# Reading a nanobody interface, one mutant at a time

Our target is a 2Fe-2S ferredoxin-type domain-containing protein from Pseudomonadota: MTTLTVMPAGKTVEVSEGTTLLAALLGAEIAIPHKCEGQAKCGSCHIFVHEGRKGLSKIARLENEKLDSIVGVGSKSRLACQATVLGTEDVKIELLGFSSGF

Our starting binder is this nanobody: EVQLVESGGGLVQPGGSLTLSCAASGFPVSYYDNAWYRQAPGKKRELVAGVTMRGRIFFMDSVKGRFTISRDNAKNSVYLQMNSLRAEDTAVYYCAALRVTDYLFPEEYWGQGTLVTVSS

The two are predicted to dock like this:
Amino acid sequence: MTTLTVMPAGKTVEVSEGTTLLAALLGAEIAIPHKCEGQAKCGSCHIFVHEGRKGLSKIARLENEKLDSIVGVGSKSRLACQATVLGTEDVKIELLGFSSGF
Amino acid sequence: EVQLVESGGGLVQPGGSLTLSCAASGFPVSYYDNAWYRQAPGKKRELVAGVTMRGRIFFMDSVKGRFTISRDNAKNSVYLQMNSLRAEDTAVYYCAALRVTDYLFPEEYWGQGTLVTVSS
């Protein structure tokens, strides 16, 4: 079990390993855009990972390619549909106040 | 001293065209990702089009083939060419400049908006 902290609201969610950040947010009824149903084909689930990056699955090439095609991306960016909780440490993320892409 | 100013909005008939301009001062637009958003009355602001710092361009589905986006670094400006306008394109259009460095959150600059009305 991993504690996921979701900023800016500060809400916490208990997440089992193997769960994507997108699935965890949806299961906790936290609003996040999700057009492509987790296939890394859209940038609507763009979030920042503030802490616990080692507790998430590694960024794959397709995720990196999609991040290169949207706006507002930095070194802490992930697509919530592609980041899977590993259960090795707690994770803190931030939801963005703007849409980054499609 | 940092400013984005949109212009070019107005009243146009369906099927018409408008060019929106976004003039930046205080920073070079080429160092940012640039995007246009719109907000219709009673709706949430939505992303319309973007151009990344590396020059990658994308559009929302409903405007593909009708809108184009460009950046003119010499004039420090971003443009949205809108053709074949429809009533559903009526909104206030905002330009934005977005950059994320090693900071915890992105830099965001927003214009004041320019109104586009598509009506008979």
């Amino acid at each position: 079990m991993t504690t996921l902290t979701v900023m800016p609201a500060g809400k916490t969610v208990e997440v089992s390993e193997g769960t994507t950040l997108l699935a965890a947010l949806l299961g906790a009824e936290i609003a996040i855009p999700h057009k492509c149903e987790g296939q890394a084909k859209c940038g609507s689930c763009h979030i920042f990972v503030h802490e616990g990056r080692k507790g998430l699955s590694k960024i794959a090439r397709l995720e990196n390619e999609k991040l290169d095609s949207i706006v507002g991306v930095g070194s802490k960016s992930r697509l919530a549909c592609q980041a899977t909780v590993l259960g090795t440490e707690d994770v803190k993320i931030e939801l963005l106040g703007f849409s980054s892409g499609f | 001293e940092v400013q984005l100013v949109e212009s070019g909005g107005g009243l146009v008939q369906p099927g018409g065209s408008l060019t929106l301009s976004c003039a930046a001062s205080g920073f070079p637009v080429s160092y940012y990702d640039n995007a246009w958003y719109r907000q219709a009355p009673g709706k949430k602001r939505e992303l319309v089009a973007g151009v990344t710092m590396r020059g990658r361009i994308f559009f929302m589905d409903s405007v593909k083939g009708r809108f184009t986006i460009s950046r003119d670094n010499a004039k420090n400006s971003v443009y949205l060419q809108m053709n074949s306008l429809r009533a559903e394109d009526t909104a206030v259009y905002y330009c934005a400049a977005l950059r994320v460095t090693d900071y915890l959150f992105p830099e965001e600059y927003w214009g004041q908006g320019t109104l586009v009305t598509v009506s008979s």

Residues are numbered sequentially along each chain, not by an antibody scheme. Every structure and effect we discuss comes from computation, and none is measured by experiment.

The site is mostly loops. One target stretch runs from helical S69 through V71 to G74, another runs from F98 to F102, and a strand contributes F48. The binder meets the first stretch with D33 in CDR1, R56 and F58 in CDR2, and L98 and V100 in CDR3. Its framework residues Y37, L47 and M60 lie along the second, while CDR3 also covers target F48 and F98.

All mutations are in the binder, and each mutant is built on, and compared with, the best design so far.

## 1. Positions 34 and 54

We begin with N to H at position 34, in CDR1, and R to Y at position 54, in CDR2. N34 only grazes target V71, and R54 has no consistent partner.

The mutant ranks far worse, and the calculation cannot place it reliably on the target. The original contacts are too sparse to explain why, and we keep the starting design.

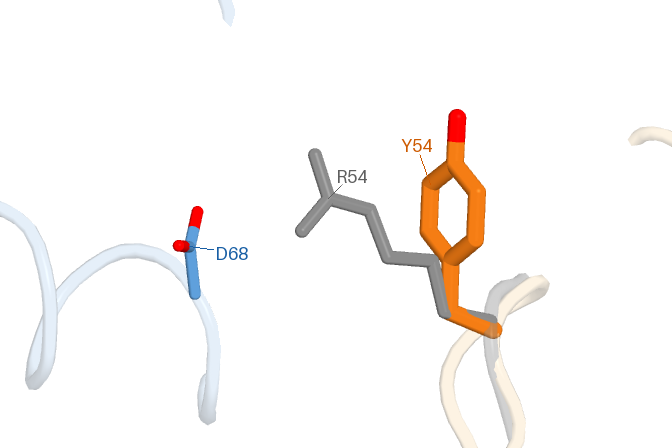
R to Y at position 54, overlaid on the earlier pose near target D68, with the old side chain gray, the new one orange and the target blue. The close-ups each come from a single predicted structure, whose polar contacts are dashed; the description keeps to bonds found in a majority of the models.

## 2. Positions 52 and 58

Now take T to Y at position 52 and F to L at position 58, both in CDR2. T52 skims target D68 through V71, while F58 rests against target S69, I70, V71, G101 and F102.

Predicted binding is much weaker, with no dependable pose. Leucine may be too small to bridge the two target stretches, or tyrosine too bulky for position 52.

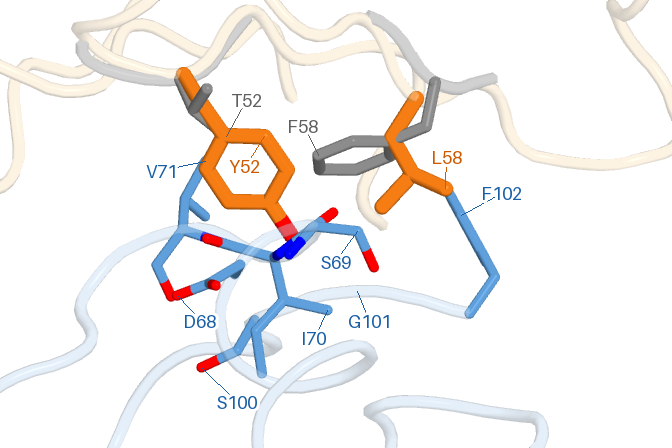
T to Y at position 52 and F to L at position 58, overlaid on the earlier pose beside target D68 to V71 and S100 to F102.

## 3. Positions 51 and 59

Next door, we have V to Y at position 51 and F to D at position 59. V51 makes marginal contact with target V71, as F59 does with target F102.

This pair is strongly disfavored by the calculation, and its placement is uncertain. Since the old residues contribute so little directly, the mutations may disturb the shape of CDR2 itself.

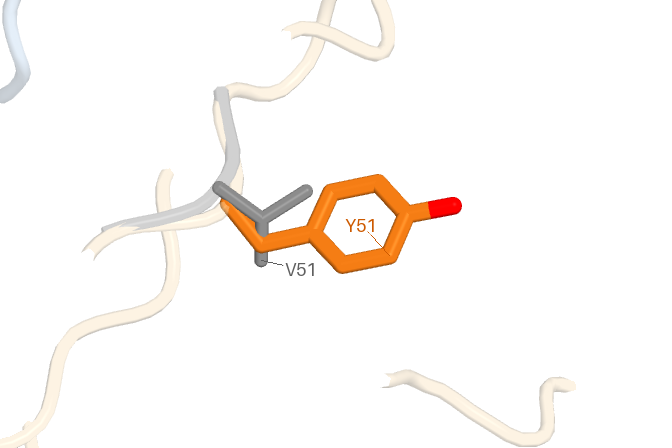
V to Y at position 51, overlaid on the earlier pose, with no target residue near enough to draw.

## 4. Positions 33 and 56

Consider D to F at position 33 with R to K at position 56. D33 sits against target V71 and hydrogen-bonds to the backbone of G72, while R56 leans on target S69.

The combination is predicted to be very harmful, and no trustworthy pose emerges. Phenylalanine's side chain cannot hydrogen-bond as aspartate does, making it the likelier cause, though the pair does not isolate it.

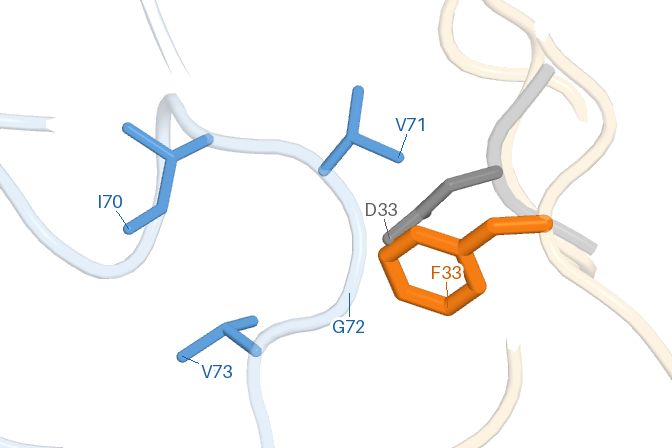
D to F at position 33, beside target I70, V71, G72 and V73.

## 5. Position 104

Over in CDR3, we try L to G at position 104. The leucine just brushes target K76.

The change is predicted to be harmless, ranking about the same, and is not carried forward. Glycine lightly touches target H50 and K76. Apparently the leucine side chain adds little.

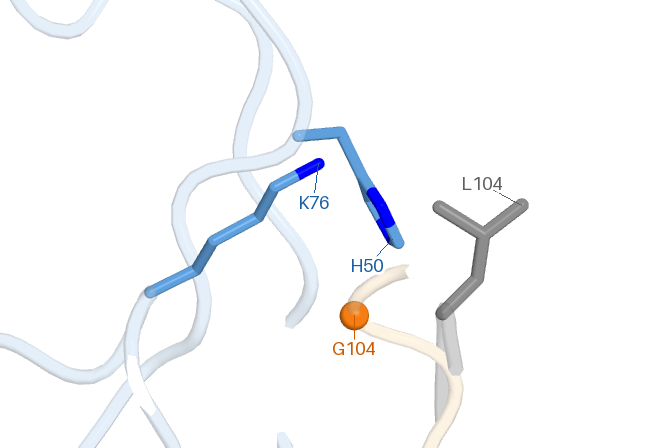
L to G at position 104, near target H50 and K76.

## 6. Position 54

Here is R to Y at position 54 by itself. Remember that this arginine has no steady contact with the target.

The mutant ranks far worse and cannot be placed with confidence. This mutation alone could therefore account for mutant 1, leaving the effect of H34 unknown. The contacts offer no explanation.

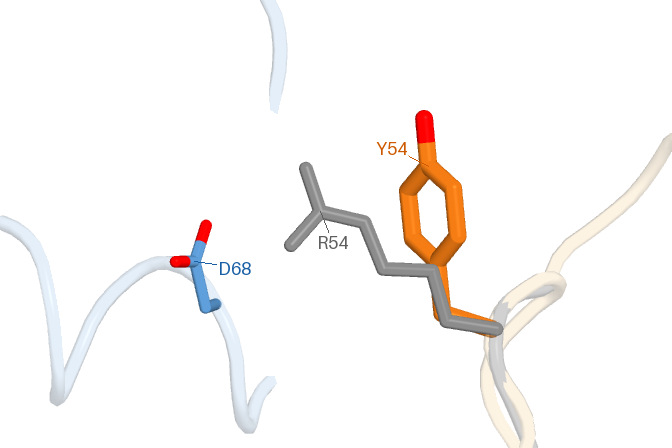
R to Y at position 54, overlaid on the earlier pose near target D68.

## 7. Positions 56 and 100

This mutant pairs R to E at position 56 with V to T at position 100. R56 touches target S69, and V100 nestles against target F48, V73 and G74.

Predicted binding is weaker, and the pose is unreliable. The reversed charge may be unwelcome near target D68, or threonine's hydroxyl may suit valine's largely nonpolar surroundings poorly.

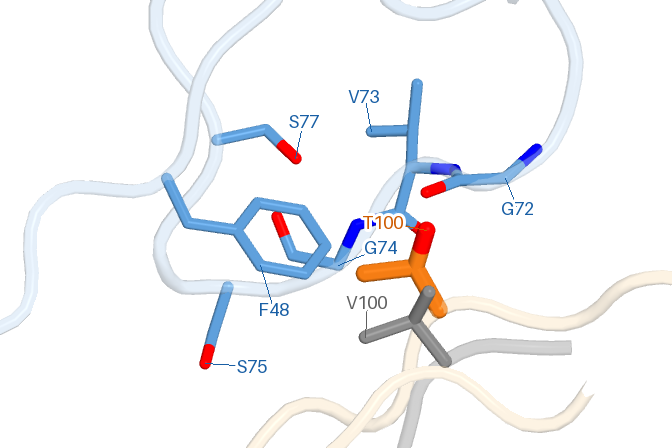
V to T at position 100, overlaid on the earlier pose among target F48, G72 to S75 and S77.

## 8. Position 33

What about D to T at position 33, alone? The aspartate, again, contacts target V71 and bonds to the G72 backbone.

It is heavily disfavored by the calculation, which finds no convincing pose. Polarity alone seems insufficient: threonine is branched and uncharged, and probably cannot reach the backbone as a carboxylate does.

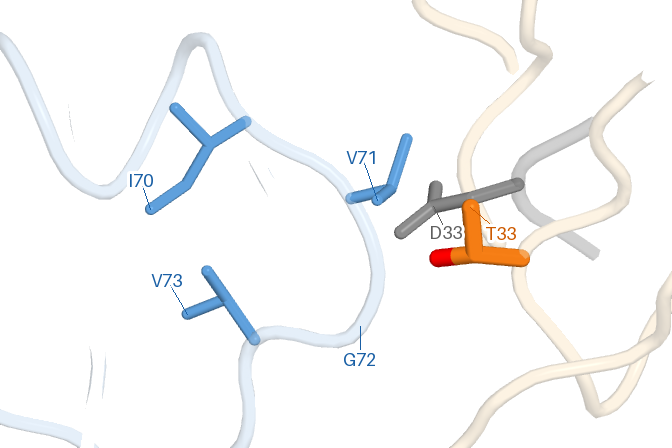
D to T at position 33, beside target I70 to V73.

## 9. Positions 33 and 56

Now D to F at position 33 comes with R to Y at position 56. These replace the binder's contacts with target V71 and G72, and with S69, respectively.

The result ranks far worse than the start, which remains the best design so far. There is no reliable pose to inspect, but mutants 4, 8 and 9 together suggest that position 33 needs its carboxylate.

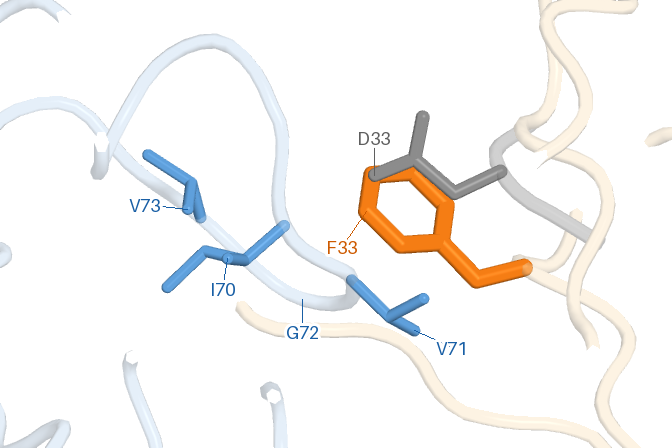
D to F at position 33, with target I70 to V73.

## 10. Position 108

Back in CDR3, we have E to I at position 108. The glutamate lies against target F98.

This mutation is predicted to be helpful, and we carry it forward. Isoleucine keeps the F98 contact, and a hydrocarbon side chain plausibly suits that ring better than a charged one. Elsewhere, binder L47 gains contact with target S100, binder L98 with G72, and binder F105 with F48.

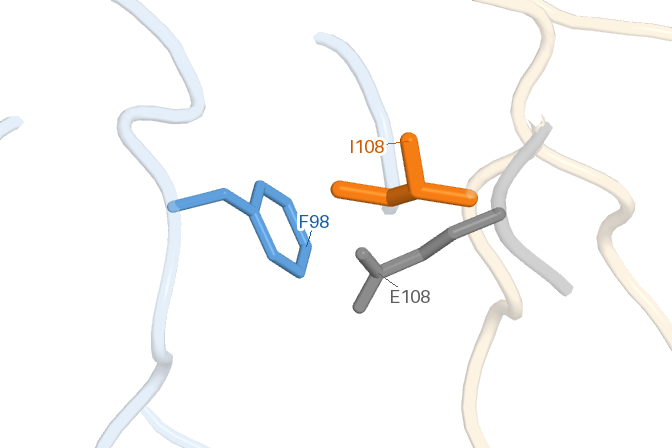
E to I at position 108, next to target F98.

## 11. Positions 52 and 58

On that background come T to A at position 52 and F to Y at position 58. T52 now rests on target S69, and F58 still spans S69 to V71, G101 and F102.

Predicted binding is far weaker, and the pose becomes uncertain. Perhaps there is no room for tyrosine's hydroxyl, or perhaps alanine removes support that threonine provides. We cannot separate the two.

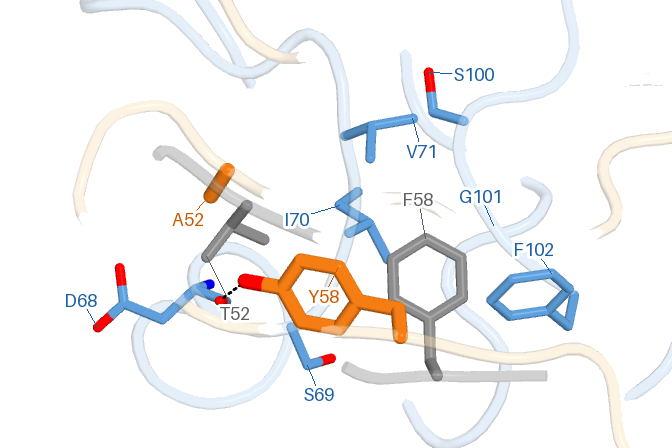
T to A at position 52 and F to Y at position 58, with target D68 to V71 and S100 to F102.

## 12. Positions 33 and 105

Take D to E at position 33 with F to H at position 105, in CDR3. D33 holds target V71 and the G72 backbone, while F105 lies against target F48 and H50.

The pair is favored by the calculation and becomes the best design so far. E33 preserves both of aspartate's interactions. H105 stays on target F48 and hydrogen-bonds to E94, although binder L98 loses its contact with G72. Either the longer acid or the new bond could be responsible.

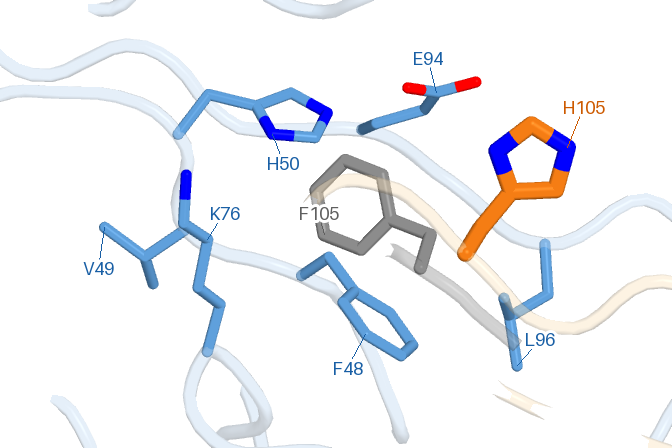
F to H at position 105, among target F48, H50, K76, E94 and L96.

## 13. Position 56

Next is R to H at position 56. In the current design, the arginine only grazes target D68.

Predicted binding is essentially unchanged, so arginine stays. Histidine settles against target S69 without evident benefit, which suggests that this contact matters little.

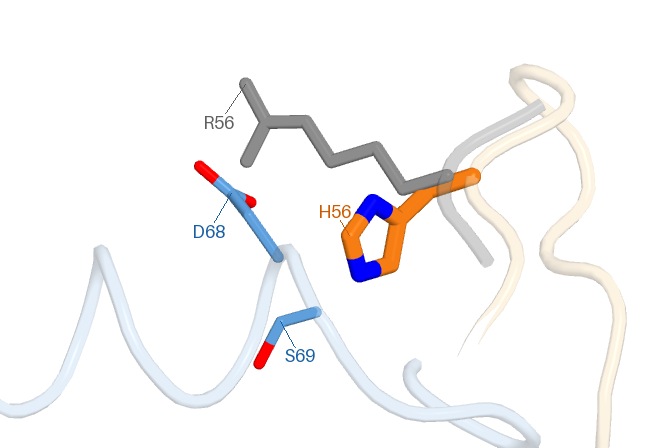
R to H at position 56, near target D68 and S69.

## 14. Position 33

Now we make E to D at position 33, leaving H105 in place. The glutamate touches target V71 and bonds to the G72 backbone.

This ranks worse, so we keep E33, whose advantage is now isolated. Aspartate retains both interactions, and binder L98 regains target G72. However, binder T52 loses target I70, H105 loses F48, and P106 loses G72. Glutamate's extra methylene may let the surrounding loops sit better.

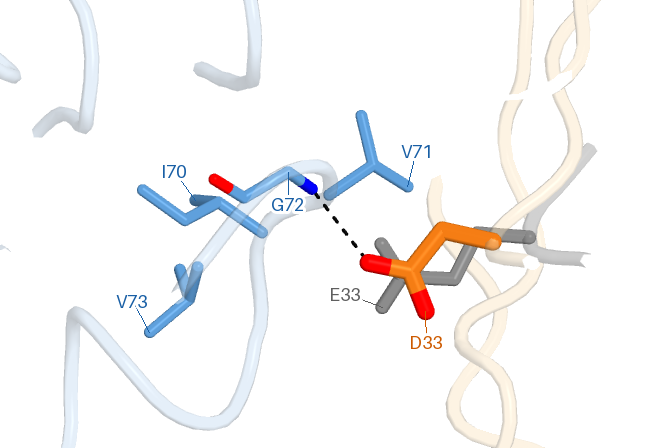
E to D at position 33, beside target I70 to V73.

## 15. Positions 58 and 102

Here F to L at position 58 accompanies D to E at position 102, in CDR3. F58 bridges the two target stretches, whereas binder D102 has no lasting contact.

The mutant is strongly disfavored by the calculation. Leucine reaches target S69, I70 and F102 but gives up V71 and G101, while E102 merely skims S75 and K76. Binder L47 also loses target S99 and S100, and H105 loses F48. The missing ring is the likelier cause, though it is not tested alone.

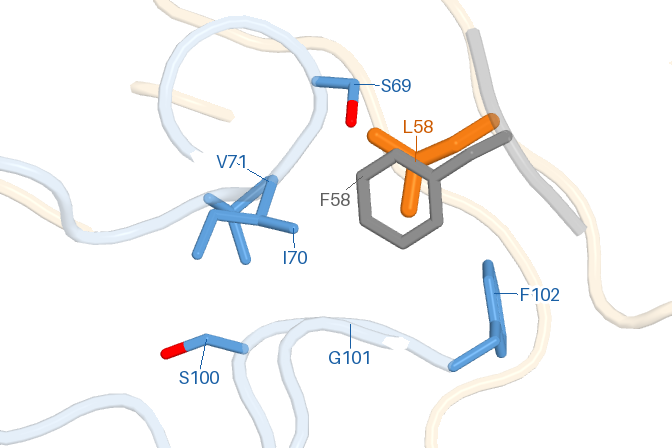
F to L at position 58, with target S69 to V71 and S100 to F102.

## 16. Positions 58 and 59

Consider F to S at position 58 with F to Y at position 59. F58 lies across target S69 to V71, G101 and F102, while F59 only brushes F102.

Together they are predicted to be very harmful, and neither is kept. Serine hardly reaches target S69 and F102, and Y59 remains peripheral. Binder Y37 gains contact with target S99, but L47 loses it, T52 loses I70, and H105 loses F48. Serine probably leaves a gap where the ring sat.

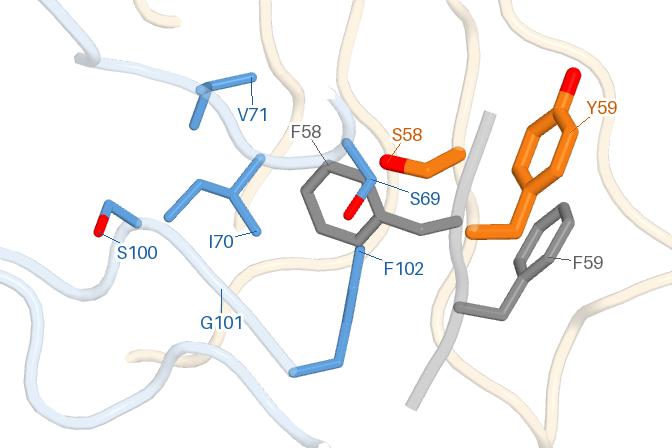
F to S at position 58 and F to Y at position 59, with target S69 to V71 and S100 to F102.

## 17. Positions 104 and 105

In CDR3, we combine L to D at position 104 with H to F at position 105. L104 now lightly touches target F48 and H50, while H105 contacts F48 and hydrogen-bonds to E94.

Predicted binding is stronger, and we keep both. D104 lies along target G74, S75 and K76, hydrogen-bonding to the S75 and K76 backbone and to the S75 side chain. F105 gives up the hydrogen bond but rests against target F48, E94 and L96. A carboxylate plausibly suits the loop's hydrogen-bond donors, and a phenyl ring the nonpolar patch beside it, but neither mutation can take the credit alone.

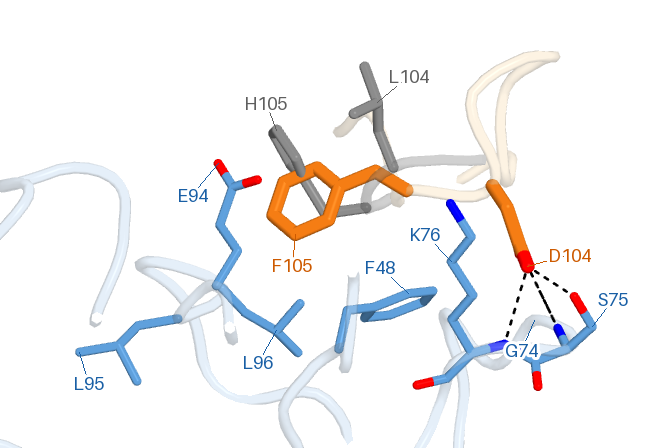
L to D at position 104 and H to F at position 105, with target F48, G74 to K76 and E94 to L96.

## What this target wants

That brings us to the best design overall: EVQLVESGGGLVQPGGSLTLSCAASGFPVSYYENAWYRQAPGKKRELVAGVTMRGRIFFMDSVKGRFTISRDNAKNSVYLQMNSLRAEDTAVYYCAALRVTDYDFPEIYWGQGTLVTVSS

It differs from the start by D to E at position 33, L to D at position 104 and E to I at position 108. It ranks far better, with a confidently predicted interface.

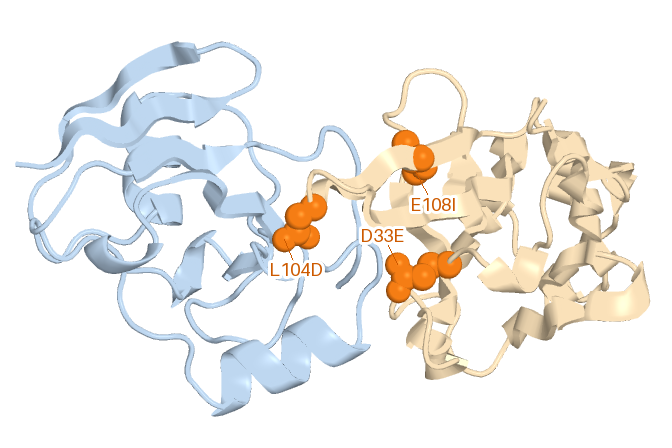
The whole final complex, with the target pale blue, the binder pale orange and the side chains that differ from the start as orange spheres.

So what do the predictions favor? Where the target's loop offers its backbone, they favor acidic binder residues: glutamate over aspartate at position 33, facing G72, and probably aspartate at 104, facing S75 and K76. Where the target offers aromatic rings, they favor nonpolar partners: isoleucine at 108 against F98 and, judging from paired mutations, phenylalanine at 58 between V71 and F102. At 105, either phenylalanine or histidine can cover target F48. Binder Y37, L47, M60, L98 and P106 also line the modelled interface, though none is varied here.

The predictions argue against removing the carboxylate at 33, replacing the ring at 58, or putting tyrosine at 54. Mutations at 51, 52, 59 and 100 appear only in disfavored pairs, so they call for caution, while position 56 tolerates histidine.